User: The target is the bacterial crossover junction endodeoxyribonuclease RuvC.

Target sequence: MLTLGIDPGLARIGYGVVSSDGDTVALLDYGCLETHPGTPYPDRLKYIYDSVRRLVRRYKPDAVALESLFFFRNARTVMKVSEARGVIVLAIGTCHVPAFEYTPQQVKQAVSSYGMESKKNVEIAVRQILGVEEHITPDDTADAIAIALCHTFTGAYREAVLAEETDDCSD

Starting nanobody: DVQLQASGGGSVQAGGSLRLSCVASQNIDDFNSMGWYRQVPGSQRERVALIWKDRAAYAGSVEGRFTISRDNAKNSIYLQMNNLKPEDSAVYYCRALRSRTYWGQGTQVTVSS

Structure prediction before any mutation:
Amino acid sequence: MLTLGIDPGLARIGYGVVSSDGDTVALLDYGCLETHPGTPYPDRLKYIYDSVRRLVRRYKPDAVALESLFFFRNARTVMKVSEARGVIVLAIGTCHVPAFEYTPQQVKQAVSSYGMESKKNVEIAVRQILGVEEHITPDDTADAIAIALCHTFTGAYREAVLAEETDDCSD
Amino acid sequence: DVQLQASGGGSVQAGGSLRLSCVASQNIDDFNSMGWYRQVPGSQRERVALIWKDRAAYAGSVEGRFTISRDNAKNSIYLQMNNLKPEDSAVYYCRALRSRTYWGQGTQVTVSS
């Protein structure tokens, strides 16, 4: 099973590619998409759209995992990040690949459950799970890998949840 | 420790072909993935091709023209580059991923118009 994890954002969009064959997981690739504040906003969104489509077409994942957006203190920041996330979701939708959402708490709990000494550092958790000795930078990339791991671990339980509902985004 | 030796770069006219080779110091089945990256001076290193198990991934700009392959018996991966364009001129790096990222020495590819 191949999972593409995406940490949505406007200036930085982290991504990670994780494979699983049951009990083992492997990090295959990762990176970060960047847009510059000097670029006109519509062009930044178009770049994000095109880039996310290229990622999905490149890796042909079995699933894409996203982090859910939660409220921020800055309303203007929330609006722009939400718009960028919408563009990312649209790009995935045009590729006809299953997409799954996880809360920050679900992501953190998933990577902390695998024997983390520091439950506050996602990058350390990701490295311990995947056996990675080098630092994973920027933080957005480490977060995206954690999102992919969350789906990979929750995928073992997804079959029971999928038997109830497959395409209902409302609750 | 892991060593990667890249070779096969050179000069060619547009429309020509080159084949890059990367020999690893150990069994390539031990890596999660291997691949080729390229860099033009003043730019960031960009992904060209990735190979893992029975699958390959390509940058859109090279898909259909480049083919990545592996030979486990020789601990090697290859990049067959066909229909080369001046835009393909770069230093090409072999990459392997396991517990860390390992990079080979670059090999220069120059495509003249």

Every structure described here, and every gain, loss or unchanged result, is a computational estimate rather than a measurement. What does L50S + L97N + S99D do to the binder?

Advisor: Binder Leu50 rests against target Asp29, Leu97 against target Leu27 and Leu28, and Ser99 shares a backbone hydrogen bond with target Glu133. The predicted effect is strongly negative, with no reliable binding pose. Losing two hydrophobic side chains may be responsible, though Asp99 could also repel Glu133.

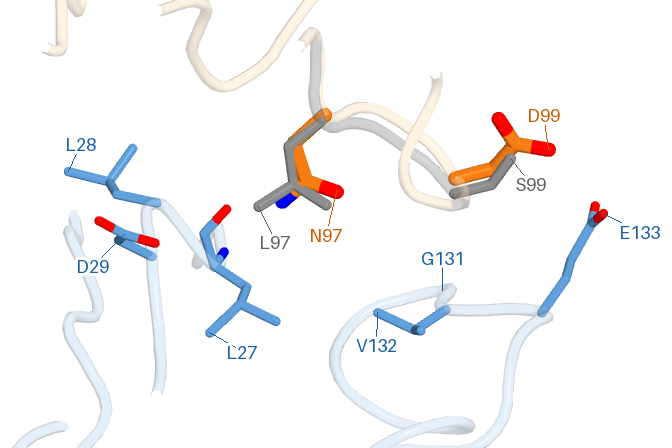
L97N and S99D are overlaid on the baseline pose near target Leu27, Leu28 and Glu133, with old side chains gray, new ones orange and target residues blue. Each close-up shows one of several predicted models, with close polar atoms joined by dashes; a bond that most other predictions lack is treated as absent in the text.

User: What about S33T + R98L + R100K?

Advisor: Binder Ser33 touches target Leu28 and hydrogen-bonds to its backbone, Arg98 grazes target Val132, and Arg100 lies against target Glu134. The prediction is essentially unchanged, so the baseline stays. Thr33 and Lys100 preserve their predecessors' contacts, probably because they retain a hydroxyl and a positive charge. Leu98 makes no lasting contact, and binder Arg47 stops packing against target Asp29.

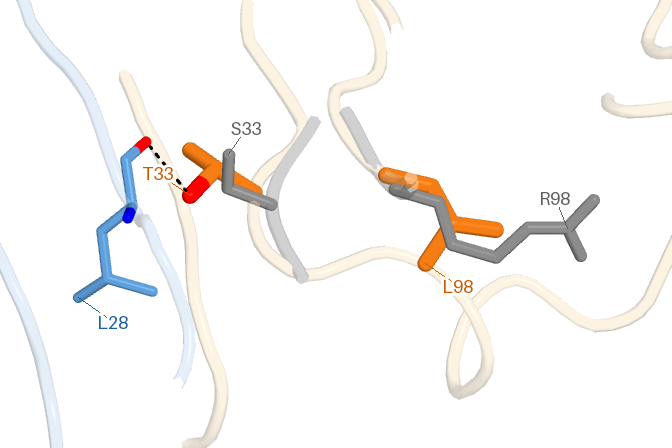
S33T and R98L are shown with target Leu28.

User: And S33N + R55M + S99I?

Advisor: Binder Ser33, Arg55 and Ser99 hydrogen-bond to the target backbone at Leu28, Lys60 and Glu133, respectively. This variant comes out far behind in the prediction and cannot be placed with confidence. Disturbing several hydrogen-bonding sites together is a plausible cause.

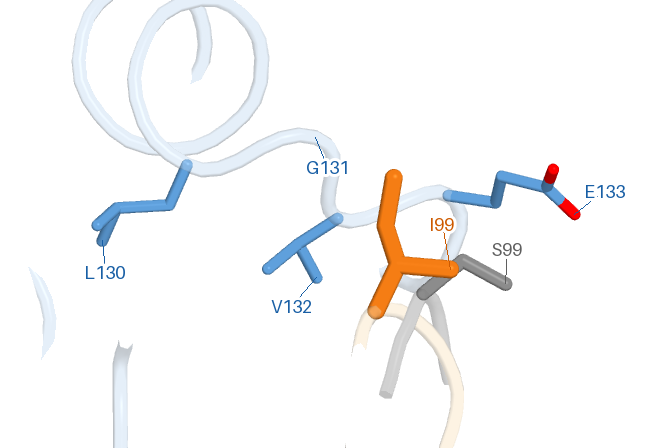
S99I is overlaid on the baseline pose near target Val132 and Glu133.

User: How does Y58W + R95N + S99K fare?

Advisor: Binder Tyr58 brushes target Arg58, Arg95 forms a salt bridge with target Asp29, and Ser99 pairs with the backbone of target Glu133. The variant is more likely to bind, by the model, and becomes the baseline. Lys99 keeps the backbone bond and adds a salt bridge to Glu133, while Trp58 remains peripheral. Asn95 has no stable contact, and binder Arg47 loses its packing against target Asp29 and hydrogen bonds to target Tyr15 and Tyr30. The new charge pair may outweigh these losses, but no substitution is tested alone.

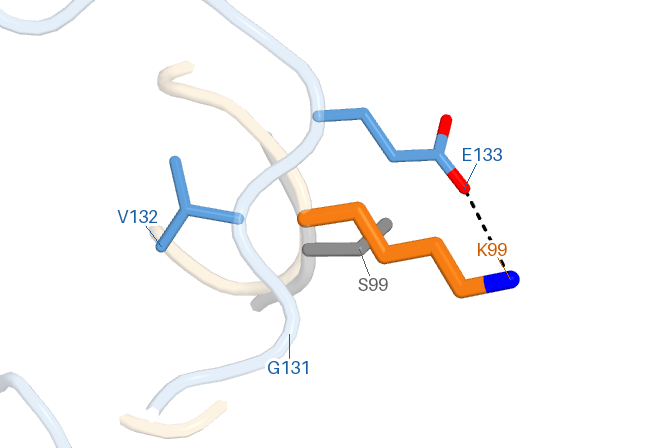
S99K is shown with target Gly131, Val132 and Glu133.

User: What happens with S33P + K53R?

Advisor: Binder Ser33 bonds to the backbone of target Leu28, and Lys53 forms a salt bridge with target Asp21. The predicted effect is large and negative, leaving no dependable pose. Arginine retains the charge, but proline has neither a hydroxyl nor a backbone NH, which could break the Leu28 bond.

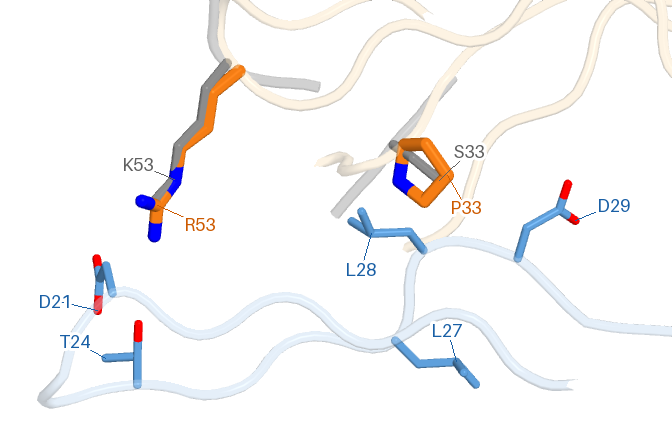
S33P and K53R are overlaid on the baseline pose near target Asp21 and Leu28.

User: And K99R + R100K?

Advisor: Binder Lys99 engages target Glu133, and Arg100 leans on target Glu134. The variant comes out about level in the prediction and is not kept. Both new residues reproduce the old contacts, suggesting that either long, positive side chain suits this acidic loop.

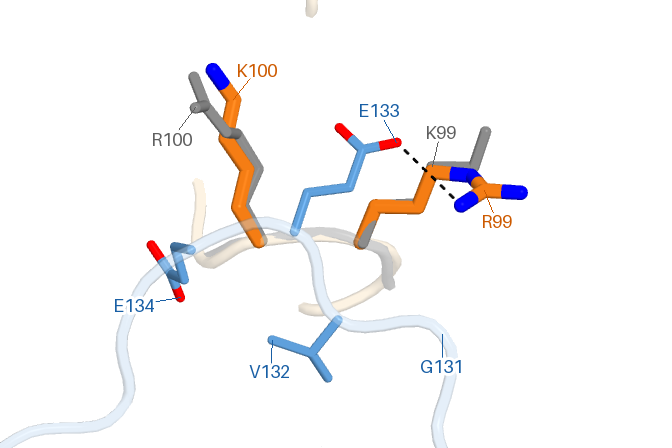
K99R and R100K are shown with target Glu133 and Glu134.

User: What does W52Y + K99R do?

Advisor: Binder Trp52 covers target Leu2 and Leu28, while Lys99 pairs with target Glu133. By the model, binding is much less likely, and the pose is uncertain. Since Arg99 is tolerated in the previous variant, suspicion falls on Tyr52, whose smaller, more polar ring may cover the leucines poorly.

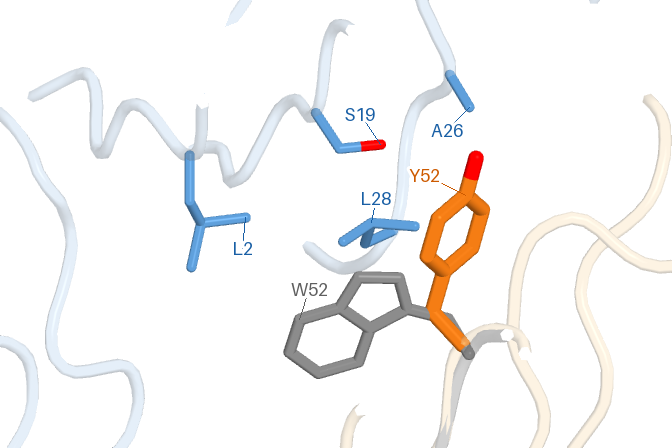
W52Y is overlaid on the baseline pose near target Leu2 and Leu28.

User: How about W58Y + R98G?

Advisor: Binder Trp58 only grazes target Arg58, and Arg98 skims target Gly131 and Val132. This variant comes out ahead in the prediction and becomes the baseline, restoring the original Tyr58. That tyrosine still brushes target Arg58, and Gly98 just reaches Val132, so contacts do not explain the gain. Glycine might let the CDR3 loop bend more comfortably, but its effect cannot be separated from the reversion.

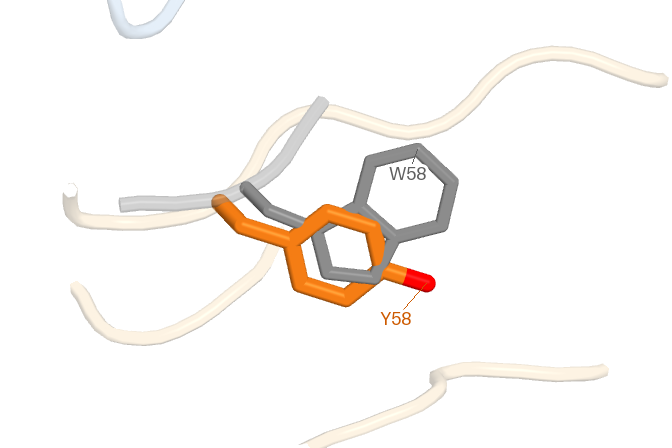
W58Y is shown with no target residue near enough to draw.

User: What about S33H + K53L + K99I?

Advisor: Binder Ser33 bonds to target Leu28, and Lys53 now only skirts target Asp21. Lys99 retains its packing and backbone bond with target Glu133, though without a salt bridge in this baseline. The predicted effect is strongly negative, and no convincing pose emerges. Histidine may crowd Leu28, and removing positive charges near acidic residues could add to the cost.

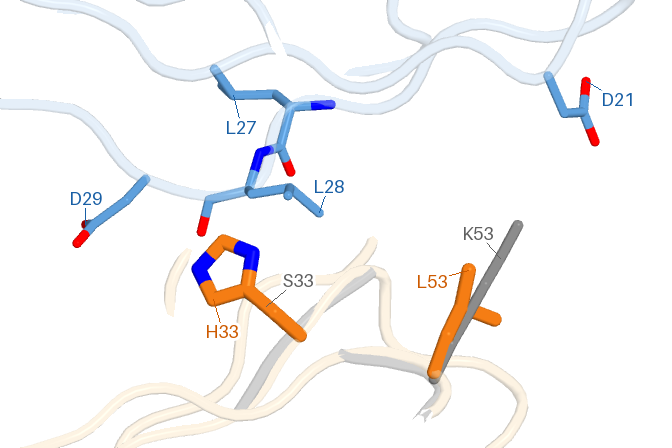
S33H and K53L are overlaid on the baseline pose near target Asp21 and Leu28.

User: And A59Q + L97F?

Advisor: Binder Ala59 lightly touches target Arg58, while Leu97 nestles against target Leu27, Leu28 and Tyr30. The variant falls far behind in the prediction. Both new residues keep the same partners. Binder Arg47 loses its packing against target Arg58, and binder Arg55 gains a bond to the backbone of target Lys60. Phenylalanine may fit less well, but these contacts hardly explain so large a drop.

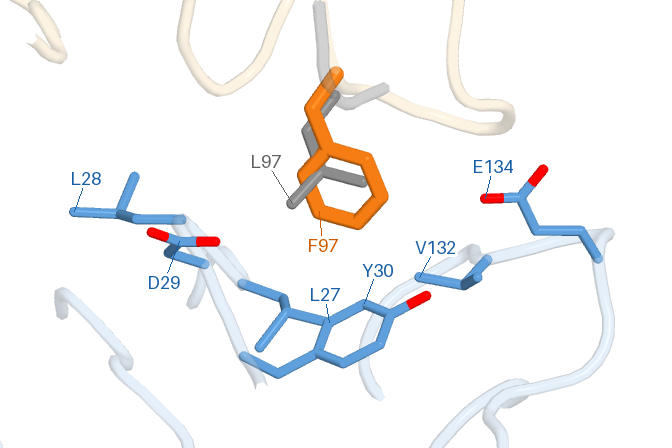
L97F is shown with target Leu27, Leu28 and Tyr30.

User: What comes of A57N + G98R + T101I?

Advisor: Binder Ala57 sits against target Arg58 and Tyr59, Gly98 grazes target Val132, and Thr101 hydrogen-bonds to target Glu134 through both backbone and side chain. The model makes binding far less likely and gives no trustworthy pose. Isoleucine lacks the bonding hydroxyl, asparagine may be too large, and Arg98 undoes a substitution from the previous gain; any could contribute.

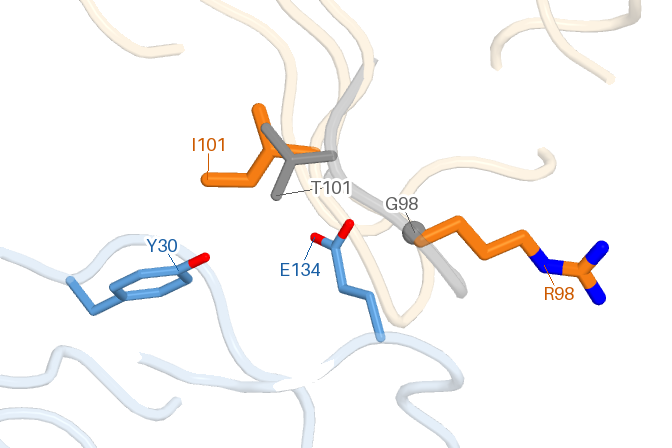
T101I and G98R are overlaid on the baseline pose with target Tyr30 and Glu134.

User: How does L50Y + A59D fare?

Advisor: Binder Leu50 contacts target Leu28, Asp29 and Tyr59, and Ala59 brushes target Arg58. The predicted effect is sharply negative. Tyr50 stays against Asp29 and bonds to the Leu28 backbone, and Asp59 forms a salt bridge with target Arg58. However, position 50 loses its packing with Leu28 and Tyr59, and binder Arg47 now lies near the like charge of Arg58. These costs apparently exceed the value of the new polar contacts.

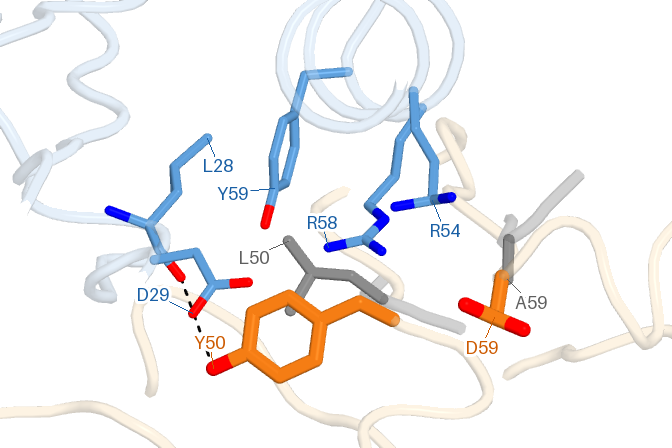
L50Y and A59D are shown with target Leu28, Asp29, Arg58 and Tyr59.

User: What about M34L + A57T + T101S?

Advisor: Binder Met34 has no persistent target contact, Ala57 meets target Arg58 and Tyr59, and Thr101 bonds to target Glu134. This one ends up well behind in the prediction. Leu34 stays out of contact, Thr57 loses Tyr59, and Ser101 keeps only the backbone bond. Binder Leu97 also loses target Tyr30, and binder Arg47 nears the positive charge of Arg58, suggesting a poorer fit across the interface.

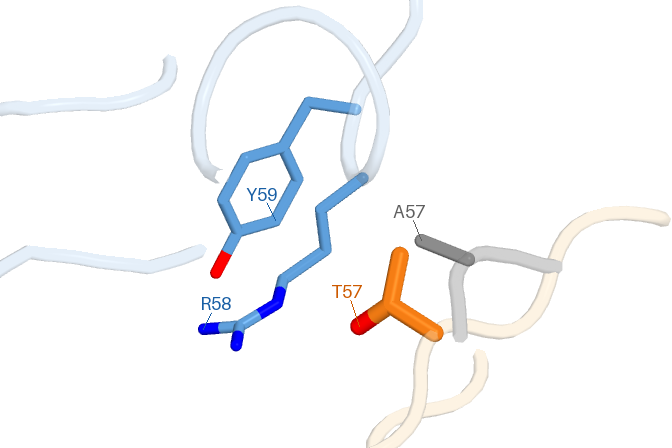
A57T is shown with target Arg58 and Tyr59.

User: And S33T + R55K?

Advisor: Binder Ser33 bonds to target Leu28, while Arg55 only skims target Leu2 and Lys60. The variant is much less likely to bind, by the model, and lacks a reliable pose. Thr33 is tolerated in an earlier variant, which points tentatively to Lys55 or the combination, but the slight contacts of Arg55 offer no explanation.

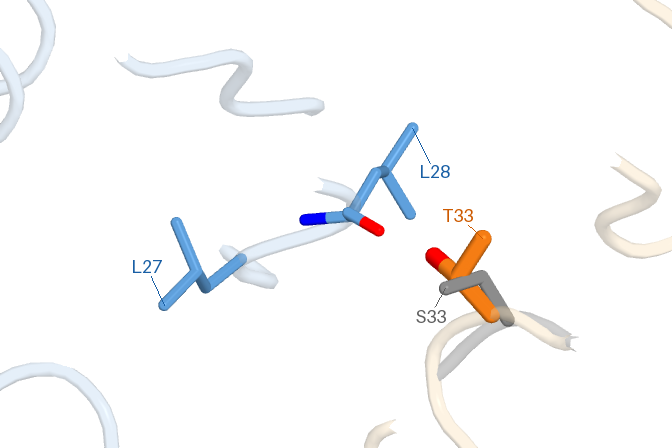
S33T is overlaid on the baseline pose near target Leu27 and Leu28.

User: What does R55I + Y58D + K99N do?

Advisor: Binder Arg55 grazes target Leu2 and Lys60, Tyr58 brushes target Arg58, and Lys99 lies along target Glu133. The predicted effect is heavily negative, with the pose unresolved. All three substitutions make the binder's net charge more negative, which may suit this partly acidic site poorly.

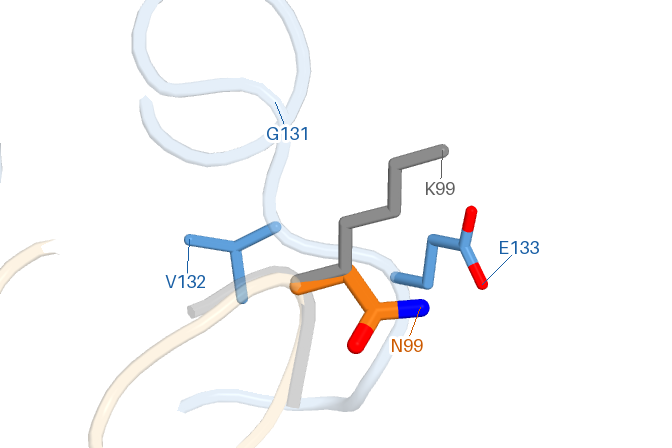
K99N is overlaid on the baseline pose near target Val132 and Glu133.

User: How about N32S + S33A + R100K?

Advisor: Binder Asn32 touches target Ala26 and bonds to the backbone of target Leu27, Ser33 bonds to that of Leu28, and Arg100 rests on target Glu134. The prediction puts this variant far behind, without a settled pose. Lys100 appears in two neutral variants, so lost CDR1 hydrogen bonds are the likelier cause.

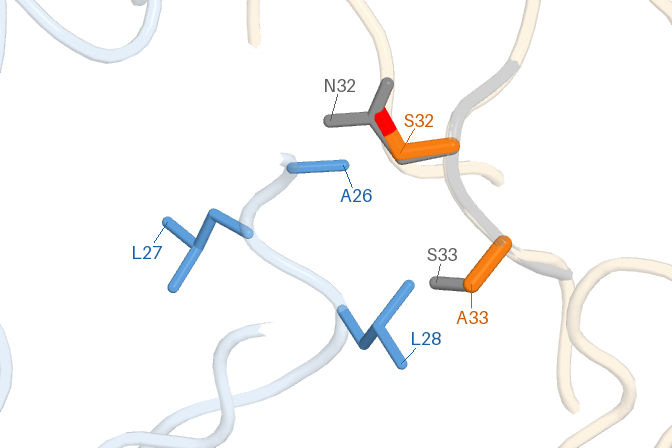
N32S and S33A are overlaid on the baseline pose near target Ala26, Leu27 and Leu28.

User: And L50P + R55L?

Advisor: Binder Leu50 fits against target Leu28, Asp29 and Tyr59, while Arg55 just reaches target Leu2 and Lys60. Binding becomes far less likely in the model, which cannot place the binder confidently. Proline may distort the strand leading to binder Trp52, and losing Arg55 could also matter.

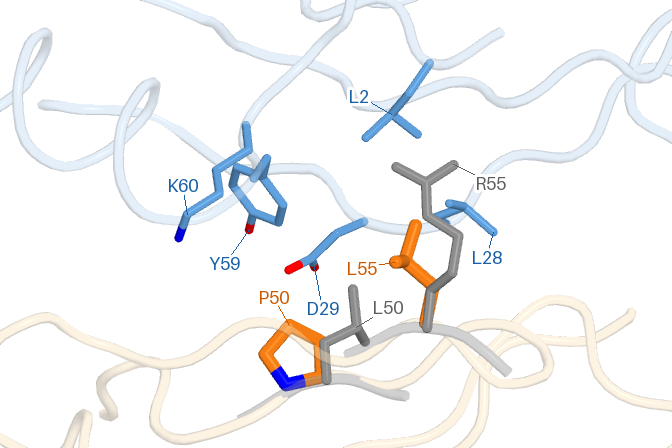
L50P and R55L are overlaid on the baseline pose near target Leu2, Leu28, Tyr59 and Lys60.

User: What happens with L97N + R100D?

Advisor: Binder Leu97 covers target Leu27, Leu28 and Tyr30, and Arg100 lies against target Glu134. The predicted effect is strongly negative, and no pose is dependable. Asparagine probably suits the hydrophobic patch poorly, while aspartate would bring a like charge toward Glu134.

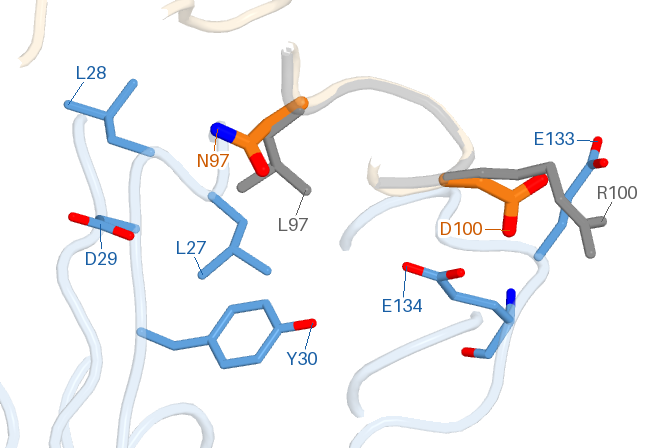
L97N and R100D are overlaid on the baseline pose near target Leu27, Leu28, Tyr30 and Glu134.

User: Which design is best overall, and what does this target want?

Advisor: The best carries R95N + R98G + S99K. It comes out far ahead of the start in the prediction, with a confidently modelled interface.

Final sequence: DVQLQASGGGSVQAGGSLRLSCVASQNIDDFNSMGWYRQVPGSQRERVALIWKDRAAYAGSVEGRFTISRDNAKNSIYLQMNNLKPEDSAVYYCNALGKRTYWGQGTQVTVSS

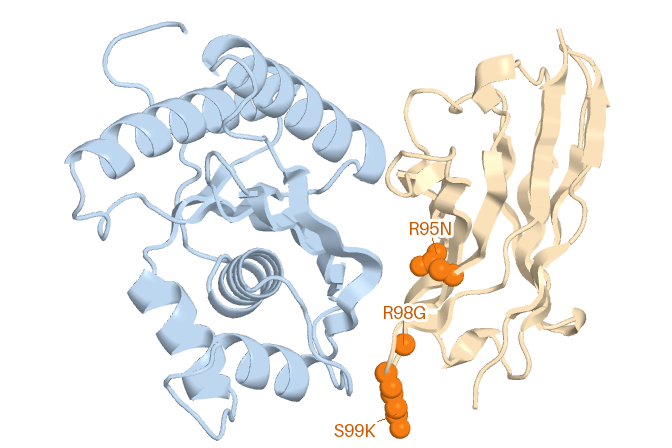
The final complex shows the target in pale blue and the binder in pale orange, with side chains that differ from the start as orange spheres.

The predictions favor hydrophobic cover around target Leu28, supplied by binder Leu50, Trp52 and Leu97. Alongside it, they favor hydrogen bonds to that strand's backbone from binder Asn32 and a small hydroxyl-bearing residue at 33. A compact Ala57 suits target Arg58 and Tyr59, while binder framework residues Arg47 and Glu63, never varied, form salt bridges with target Asp29 and Lys60.

Facing target Glu133 and Glu134, the predictions favor lysine or arginine at binder positions 99 and 100 and threonine at 101, with Gly98 preceding them in the best design. They disfavor variants that put polar or aromatic residues in place of the two leucines, shrink Trp52, enlarge Ala57, replace Arg55, introduce proline at the interface or bring acidic residues to the acidic loop. Because every variant combines substitutions, these preferences for individual positions remain inferences.